# Fitting a nanobody to a bacterial DUF1508 protein

A surface of strands and loops that mixes acidic, basic and nonpolar side chains poses a difficult chemical problem. A binder has to cover the nonpolar groups while compensating the polar ones for the water they lose. Here that surface belonged to a bacterial DUF1508 domain-containing protein, and the binder was a nanobody. All structures and effects on binding were computed, and none has been tested by experiment.

Target sequence: MAGKFEIYKDKAGEFRFRLKASNGQSILASEGYKAKSGCTNGIASVRKNAPDDARYERKTTESGKFRFNLKSGNHQIIGTSESYESESARDNGIESVKKNAPDALINDTTD

Starting nanobody: QVQLQESGGGLVQPGGSLRLSCAASGFTLDDYLMSWVRQAPGEGREWVSSIEARSGRTYYDDSVKGRFTIARDNVKNTLYLLMDSLKSDDTAVYYCTTQIEYPNMMRQTTVWGQGTQVTVSS

Structure prediction before any mutation:
């Protein structure tokens, strides 16, 4: 199975997307948008920027775990990862985004 | 409550100057990348300039490089955009914006000010 973008509504009624790897794992998540067009624009930005390693901001959480952000060329965050238990796992997550994002199709669960 | 409030816009002749201000409340401005974005009538939002958290490294869109200066005052918790050599195509509503990250790390929110109008006319 190829990776997928999934559009959904959060509890506050805002639209969000997430990128799922081929195994179904969520590997990148957006902020909330007031309109669905925010999701489609954000997905396009993720596809464009995901292949470029320079767009990844590697971070350590307050509790000492590891995560990353994917950024656009204007330095804004366009997606953020889950927390990982090791740098190696975080770096594998980055490679998963690079692999899955450019060709992932959109599953819009909001009809 | 996190808020951004822009001021300093107005009507100015070509070649003129303005200083925009963006007062931040509910967070420490120095902890986040701060940006200016503008929107002309009938157009999408166009990124103008950013200043990095802490280091203060600055970035500019090519259309404003050498004419605009982004700066911050951490004591007043205020972001500035100093605009010189203004042209008619700089006419737009100018917004300051930032992304606030939450402890969850899988969550961030973009915060926008209300905008301030800049009009450059002959």
């Amino acid at each position: 199975m190829a990776g997928k973008f999934e559009i959904y509504k959060d509890k506050a009624g805002e639209f969000r997307f997430r990128l799922k790897a081929s195994n179904g794992q969520s590997i990148l998540a957006s902020e909330g948008y007031k309109a669905k067009s925010g999701c489609t624009n954000g997905i396009a930005s993720v596809r464009k920027n995901a292949p470029d390693d320079a767009r990844y901001e590697r971070k350590t959480t307050e509790s000492g775990k590891f995560r990353f952000n994917l950024k656009s060329g204007n330095h804004q965050i366009i997606g953020t990862s889950e927390s990982y238990e090791s740098e190696s796992a975080r770096d594998n997550g980055i490679e998963s985004v690079k692999k899955n994002a450019p060709d992932a199709l959109i599953n819009d669960t909001t009809d | 409550q996190v808020q951004l409030q822009e001021s300093g816009g107005g009507l100015v002749q070509p070649g003129g100057s303005l200083r925009l201000s963006c007062a931040a409340s509910g967070f420490t401005l120095d902890d986040y990348l701060m940006s200016w974005v503008r929107q002309a009538p009938g157009e999408g939002r166009e990124w103008v300039s950013s200043i990095e958290a802490r280091s203060g490294r600055t970035y500019y869109d090519d259309s404003v490089k050498g004419r605009f200066t982004i700066a911050r005052d951490n004591v007043k918790n205020t972001l500035y955009l100093l605009m010189d050599s203004l042209k008619s195509d700089d006419t737009a509503v100018y917004y300051c914006t930032t992304q606030i990250e939450y402890p969850n790390m899988m969550r961030q929110t973009t915060v926008w000010g209300q905008g301030t109008q800049v009009t450059v006319s002959s």

Residues are numbered sequentially along each chain, without an antibody numbering scheme. Each round edited the reference, the best nanobody so far, and was judged against it.

## CDR3 and CDR2 around target H75 and I77

Round 1 changed Q to Y at position 99, in CDR3, and the variant ranked far worse. Q99 had rested against target Q76 and I77 and hydrogen bonded to the backbone of I77. With tyrosine, the nanobody could not be placed reliably. The rigid ring probably could neither fit the amide's space nor reproduce its hydrogen bond.

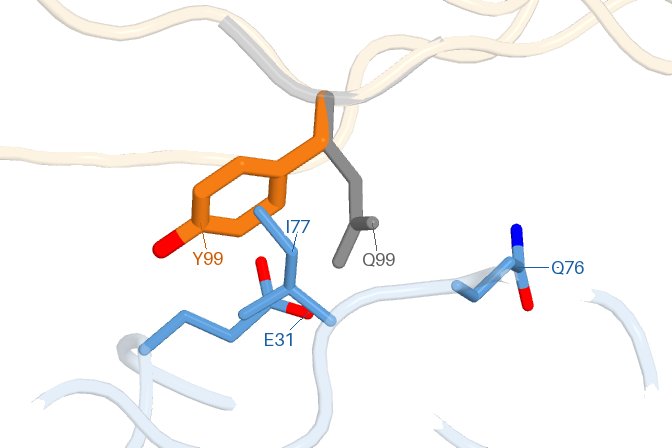
Q to Y at position 99, overlaid on the reference pose, with the old side chain in gray, the new one in orange and target E31, Q76 and I77 in blue. These views use one predicted model apiece and draw its polar contacts as dashes; the description keeps to bonds found in a majority of the models.

Round 2 combined Y to P at position 59, in CDR2, with R to L at position 107, in CDR3, and the modelled interface deteriorated sharply. Y59 had lain against target H75, while R107 sat near the like charge of target R16. No dependable pose emerged. Losing the ring and constraining the backbone with proline may have outweighed any relief of repulsion, but the two effects could not be separated.

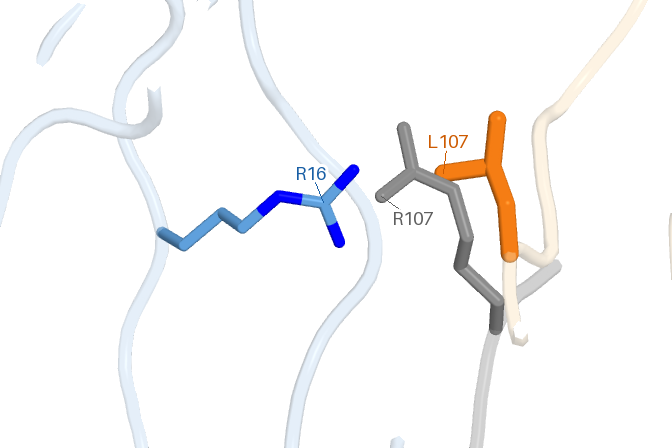
R to L at position 107, overlaid on the reference pose beside target R16.

In round 3, E to Y at position 101 was computed to be highly unfavorable. This CDR3 glutamate had formed salt bridges with target K59 and R67, hydrogen bonded to target N69 and touched target I77, although it also lay near the target's acidic E57. The variant's placement was uncertain, plausibly because a neutral ring could not replace the charge pairing.

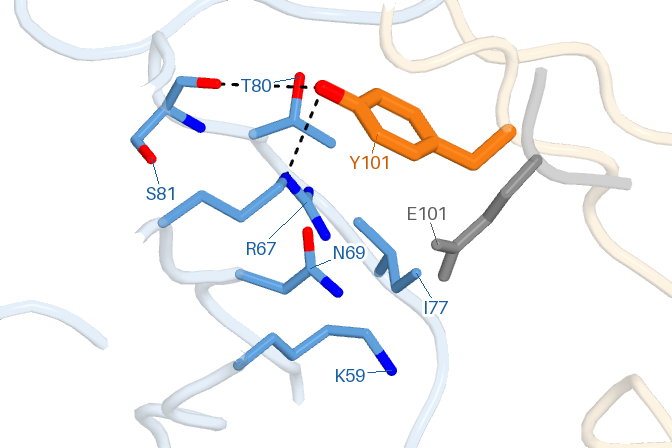
E to Y at position 101, with target K59, R67, N69 and I77.

Round 4 tried E to R at position 101, which also ranked far worse and gave no trustworthy pose. Arginine would have brought a positive charge toward target K59 and R67, presumably turning attraction into repulsion.

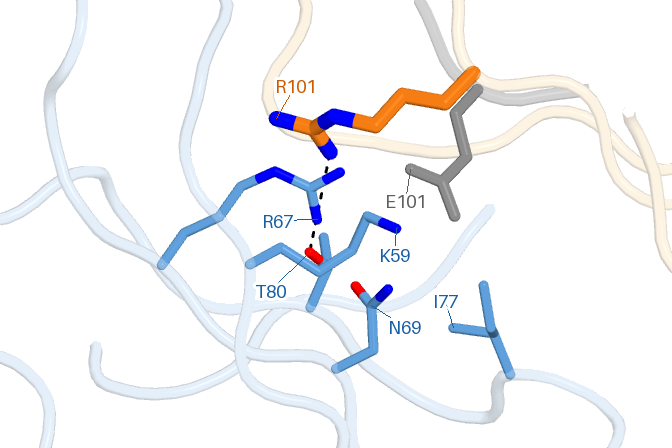
E to R at position 101, shown among target K59, R67, N69 and I77.

The edit in round 5, Y to Q at position 59, ranked worse. It removed the ring that had met target H75, and the model no longer settled on a clear binding arrangement. A flexible amide was probably a poor substitute for a flat aromatic surface.

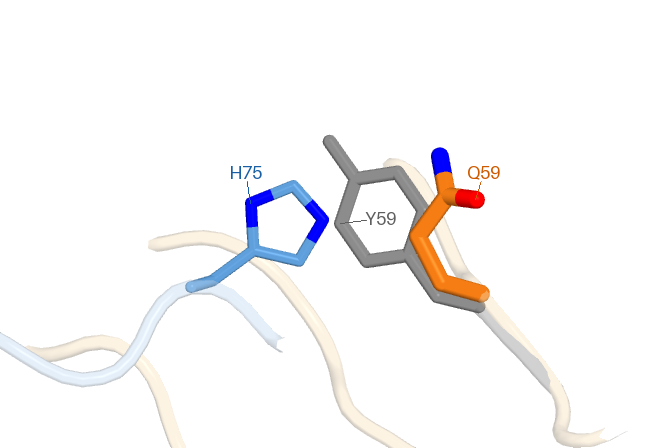
Y to Q at position 59, beside target H75.

With Y to F at position 59, round 6 left the ranking essentially unchanged. Phenylalanine lay against target H75 as tyrosine had. Set beside the glutamine result, this suggested that the ring mattered and its hydroxyl added little. The starting nanobody remained the reference.

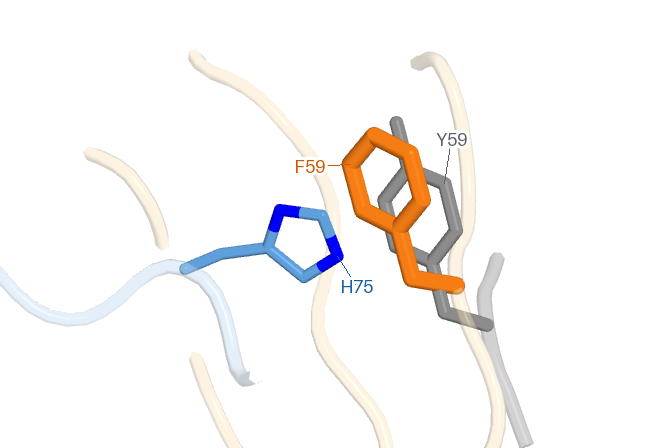
Y to F at position 59, with target H75.

## CDR1 and CDR3 at the target's polar side chains

Round 7 paired S to N at position 35, in CDR1, with T to R at position 110, in CDR3, and the modelled interface improved greatly. S35 had made no lasting contact, whereas the longer N35 hydrogen bonded to target Q76. T110 had hydrogen bonded to target E31, partly through backbone atoms; R110 instead formed a salt bridge with that glutamate and a hydrogen bond to target Q76.

Other contacts shifted too. Binder Q99 gained a hydrogen bond to target E31, binder M106 reached target S26, and binder R107 formed a salt bridge with target D10. Binder E101 no longer lay close to target E57, while packing was lost between binder Q99 and target Q76 and between binder Q108 and target I77. The richer polar network probably explained the gain, though neither edit could be credited alone. Both were carried into the new reference.

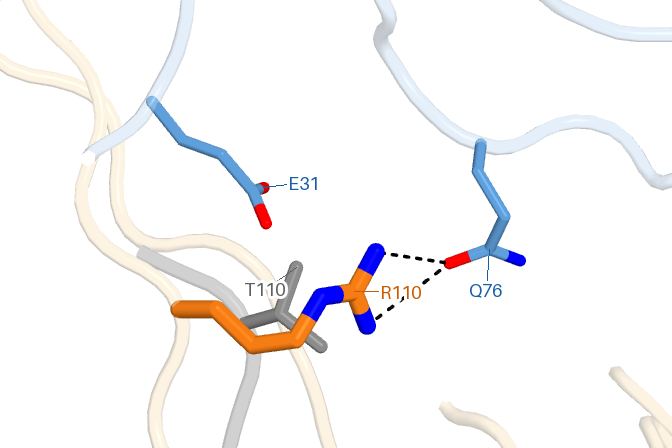
T to R at position 110, with target E31 and Q76.

Round 8 made two CDR3 edits, E to W at position 101 and Q to T at position 108, and ranked far worse. Q108 had made a backbone hydrogen bond to target R16 and leaned on target E31 and T80, while E101 had paired with target K59 and R67. The variant had no reliable pose. Loss of the acid fitted the earlier results at position 101, but the shorter threonine may also have contributed.

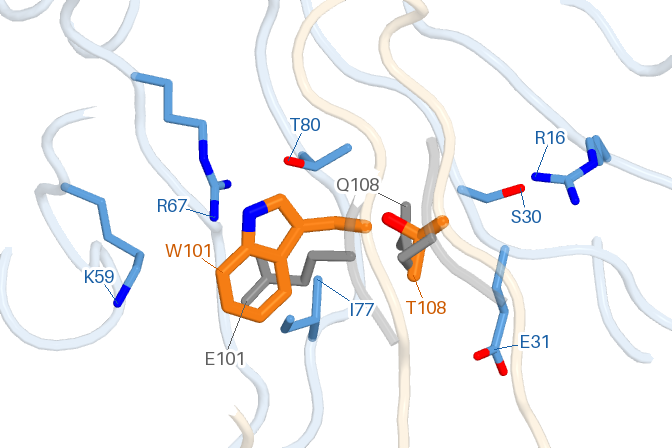
E to W at position 101 and Q to T at position 108, with target R16, E31, K59, R67 and T80.

In round 9, E to K at position 101 was computed to be strongly unfavorable. The complex was again poorly defined, and lysine would have faced like charges on target K59 and R67. Aromatic and basic replacements had now both fared badly, pointing to the carboxylate as the useful feature.

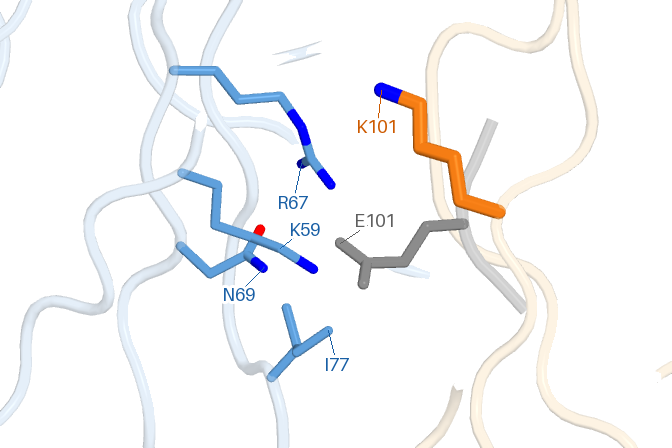
E to K at position 101, overlaid on the reference pose with target K59, R67, N69 and I77.

Round 10 joined N to F at position 35 with R to G at position 107, and the modelled interface deteriorated severely. Phenylalanine could not supply the hydrogen bond from N35 to target Q76. Glycine removed a side chain that had paired with target D10 and, despite the shared charge, rested on target R16. Crowding at position 35 or a looser CDR3 might also have hurt, but without a credible pose the cause stayed open.

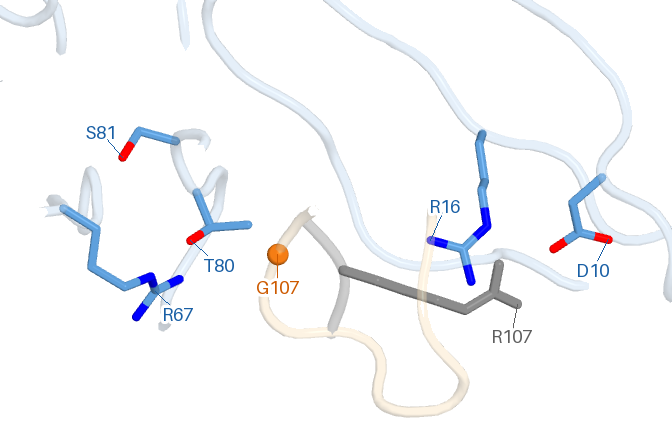
R to G at position 107, with target D10, R16, R67, T80 and S81.

## CDR3 along the target's strands

Round 11 changed M to E at position 105 and ranked better. The methionine had had no consistent partner, and the glutamate only grazed target R18, while binder R107 lost its salt bridge with target D10. These contacts did not explain the gain, although longer-range attraction to the target's arginines was one possibility. E105 was kept in the reference.

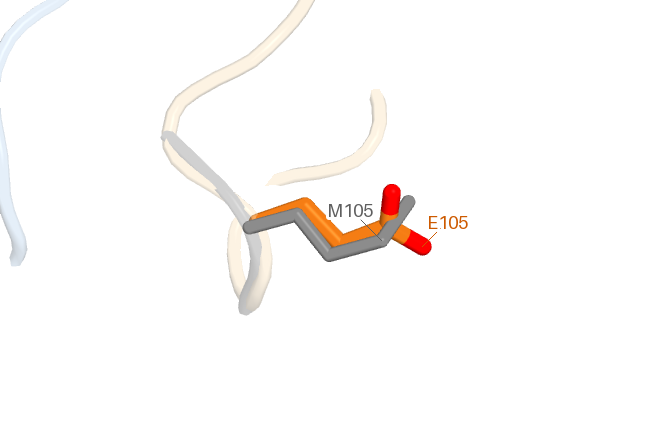
M to E at position 105, with no target residue near enough to be drawn.

Together, E to R at position 105 and T to S at position 109 were computed to be very unfavorable in round 12. R105 lost the marginal contact with target R18, and S109 brushed target R16 just as T109 had. Such small differences did not account for so large a drop. Charge reversal or an altered loop shape could have been responsible.

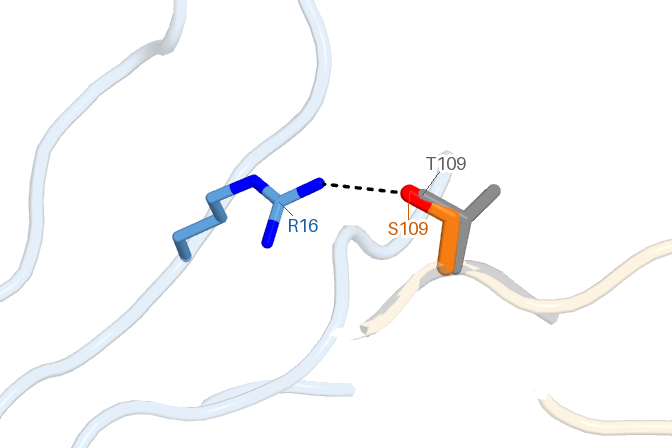
T to S at position 109, near target R16.

In round 13, Q to I at position 108 improved the modelled interface. Isoleucine kept the backbone hydrogen bond to target R16 and the packing against target E31 and T80, and added contact with target S30 and I77. Its branched hydrocarbon apparently filled this space better than a polar amide. The variant became the reference.

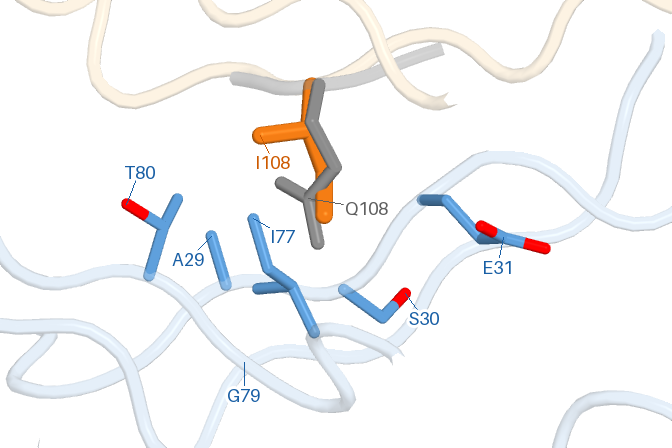
Q to I at position 108, among target S30, E31, I77 and T80.

## CDR1 and CDR3 against the target's loops

Round 14 tested L to Y at position 33, in CDR1, and the design ranked worse. Both side chains lay against target H75, so the contacts offered no clear explanation. The larger ring may have fitted less comfortably while gaining no new partner.

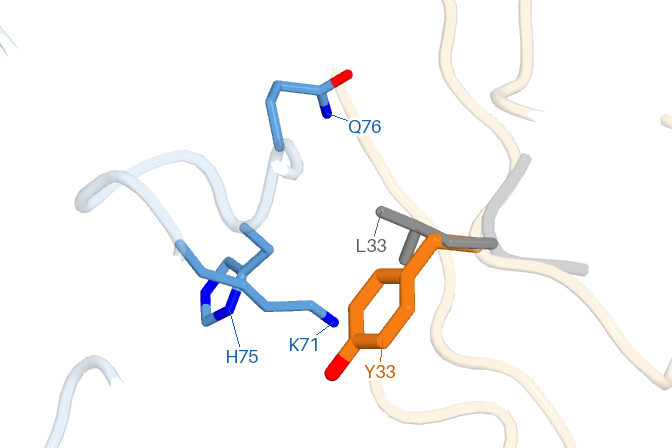
L to Y at position 33, with target K71, H75 and Q76.

M to L at position 106, the CDR3 edit of round 15, was computed to be unfavorable. Methionine had stretched across target S26, I27, L28, A29, S81 and E82. Leucine gave up target S26 through L28 and picked up target R18 and T80. Although both residues are nonpolar, the unbranched, flexible methionine seemed to follow this surface more closely.

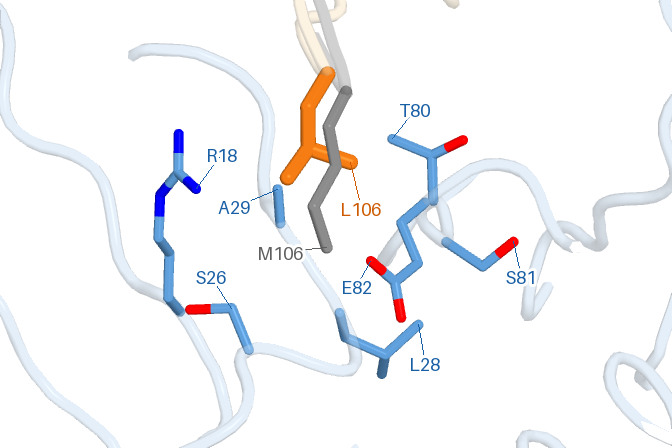
M to L at position 106, with target R18, S26, L28, A29 and T80 through E82.

Round 16 changed R to Y at position 110, and the modelled interface deteriorated greatly. Tyrosine still touched target E31 but lost the salt bridge to it and the hydrogen bond to target Q76. Binder Q99 traded its hydrogen bond to target E31 for contact with target Q76, and binder E101 again lay near target E57. Several changes from round 7 were thus reversed with N35 still present, suggesting that arginine helped organize the surrounding network.

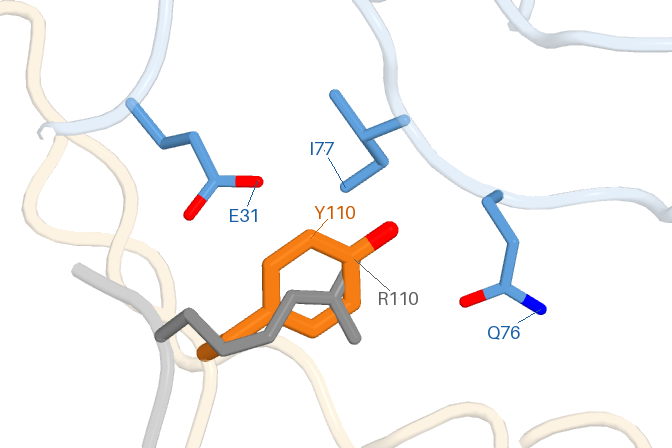
R to Y at position 110, with target E31, Q76 and I77.

## The interface as a whole

The best design was the reference from round 13. It carried S to N at position 35, M to E at position 105, Q to I at position 108 and T to R at position 110. It ranked far better than the start, and its interface was predicted with confidence.

Final nanobody: QVQLQESGGGLVQPGGSLRLSCAASGFTLDDYLMNWVRQAPGEGREWVSSIEARSGRTYYDDSVKGRFTIARDNVKNTLYLLMDSLKSDDTAVYYCTTQIEYPNEMRITRVWGQGTQVTVSS

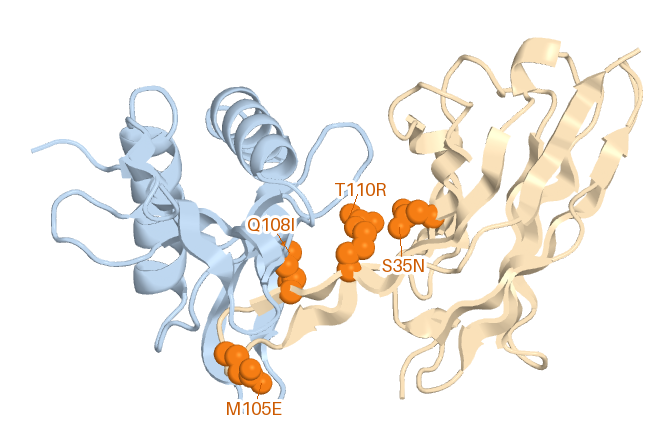
The final complex, with the target in pale blue, the nanobody in pale orange and the side chains that differ from the start as orange spheres.

The predictions favor a binder whose CDR3 matches the target's charges locally, with glutamate at position 101 for target K59 and R67, and arginine at 110 for target E31 and Q76. Amides complete the network: glutamine at binder position 99 bonds to target E31 and the I77 backbone, and asparagine at 35, never tested alone, bonds to target Q76. Glutamate is also favored at binder position 105, for reasons less clear.

For packing, the models prefer flexible methionine at binder position 106 and branched isoleucine at 108. Target H75 is best met by leucine at position 33 and tyrosine or phenylalanine at 59. The binder's framework W47 and CDR3 P103 rest on target N74 and R67 respectively, but neither was varied.

The predictions argue against basic or aromatic residues at binder position 101, tyrosine at 33, 99 or 110, leucine at 106, and loss of the ring at 59. Binder R107 was replaced only alongside other edits, both times with a much worse ranking, so its nearness to target R16 is not in itself a reason to remove it.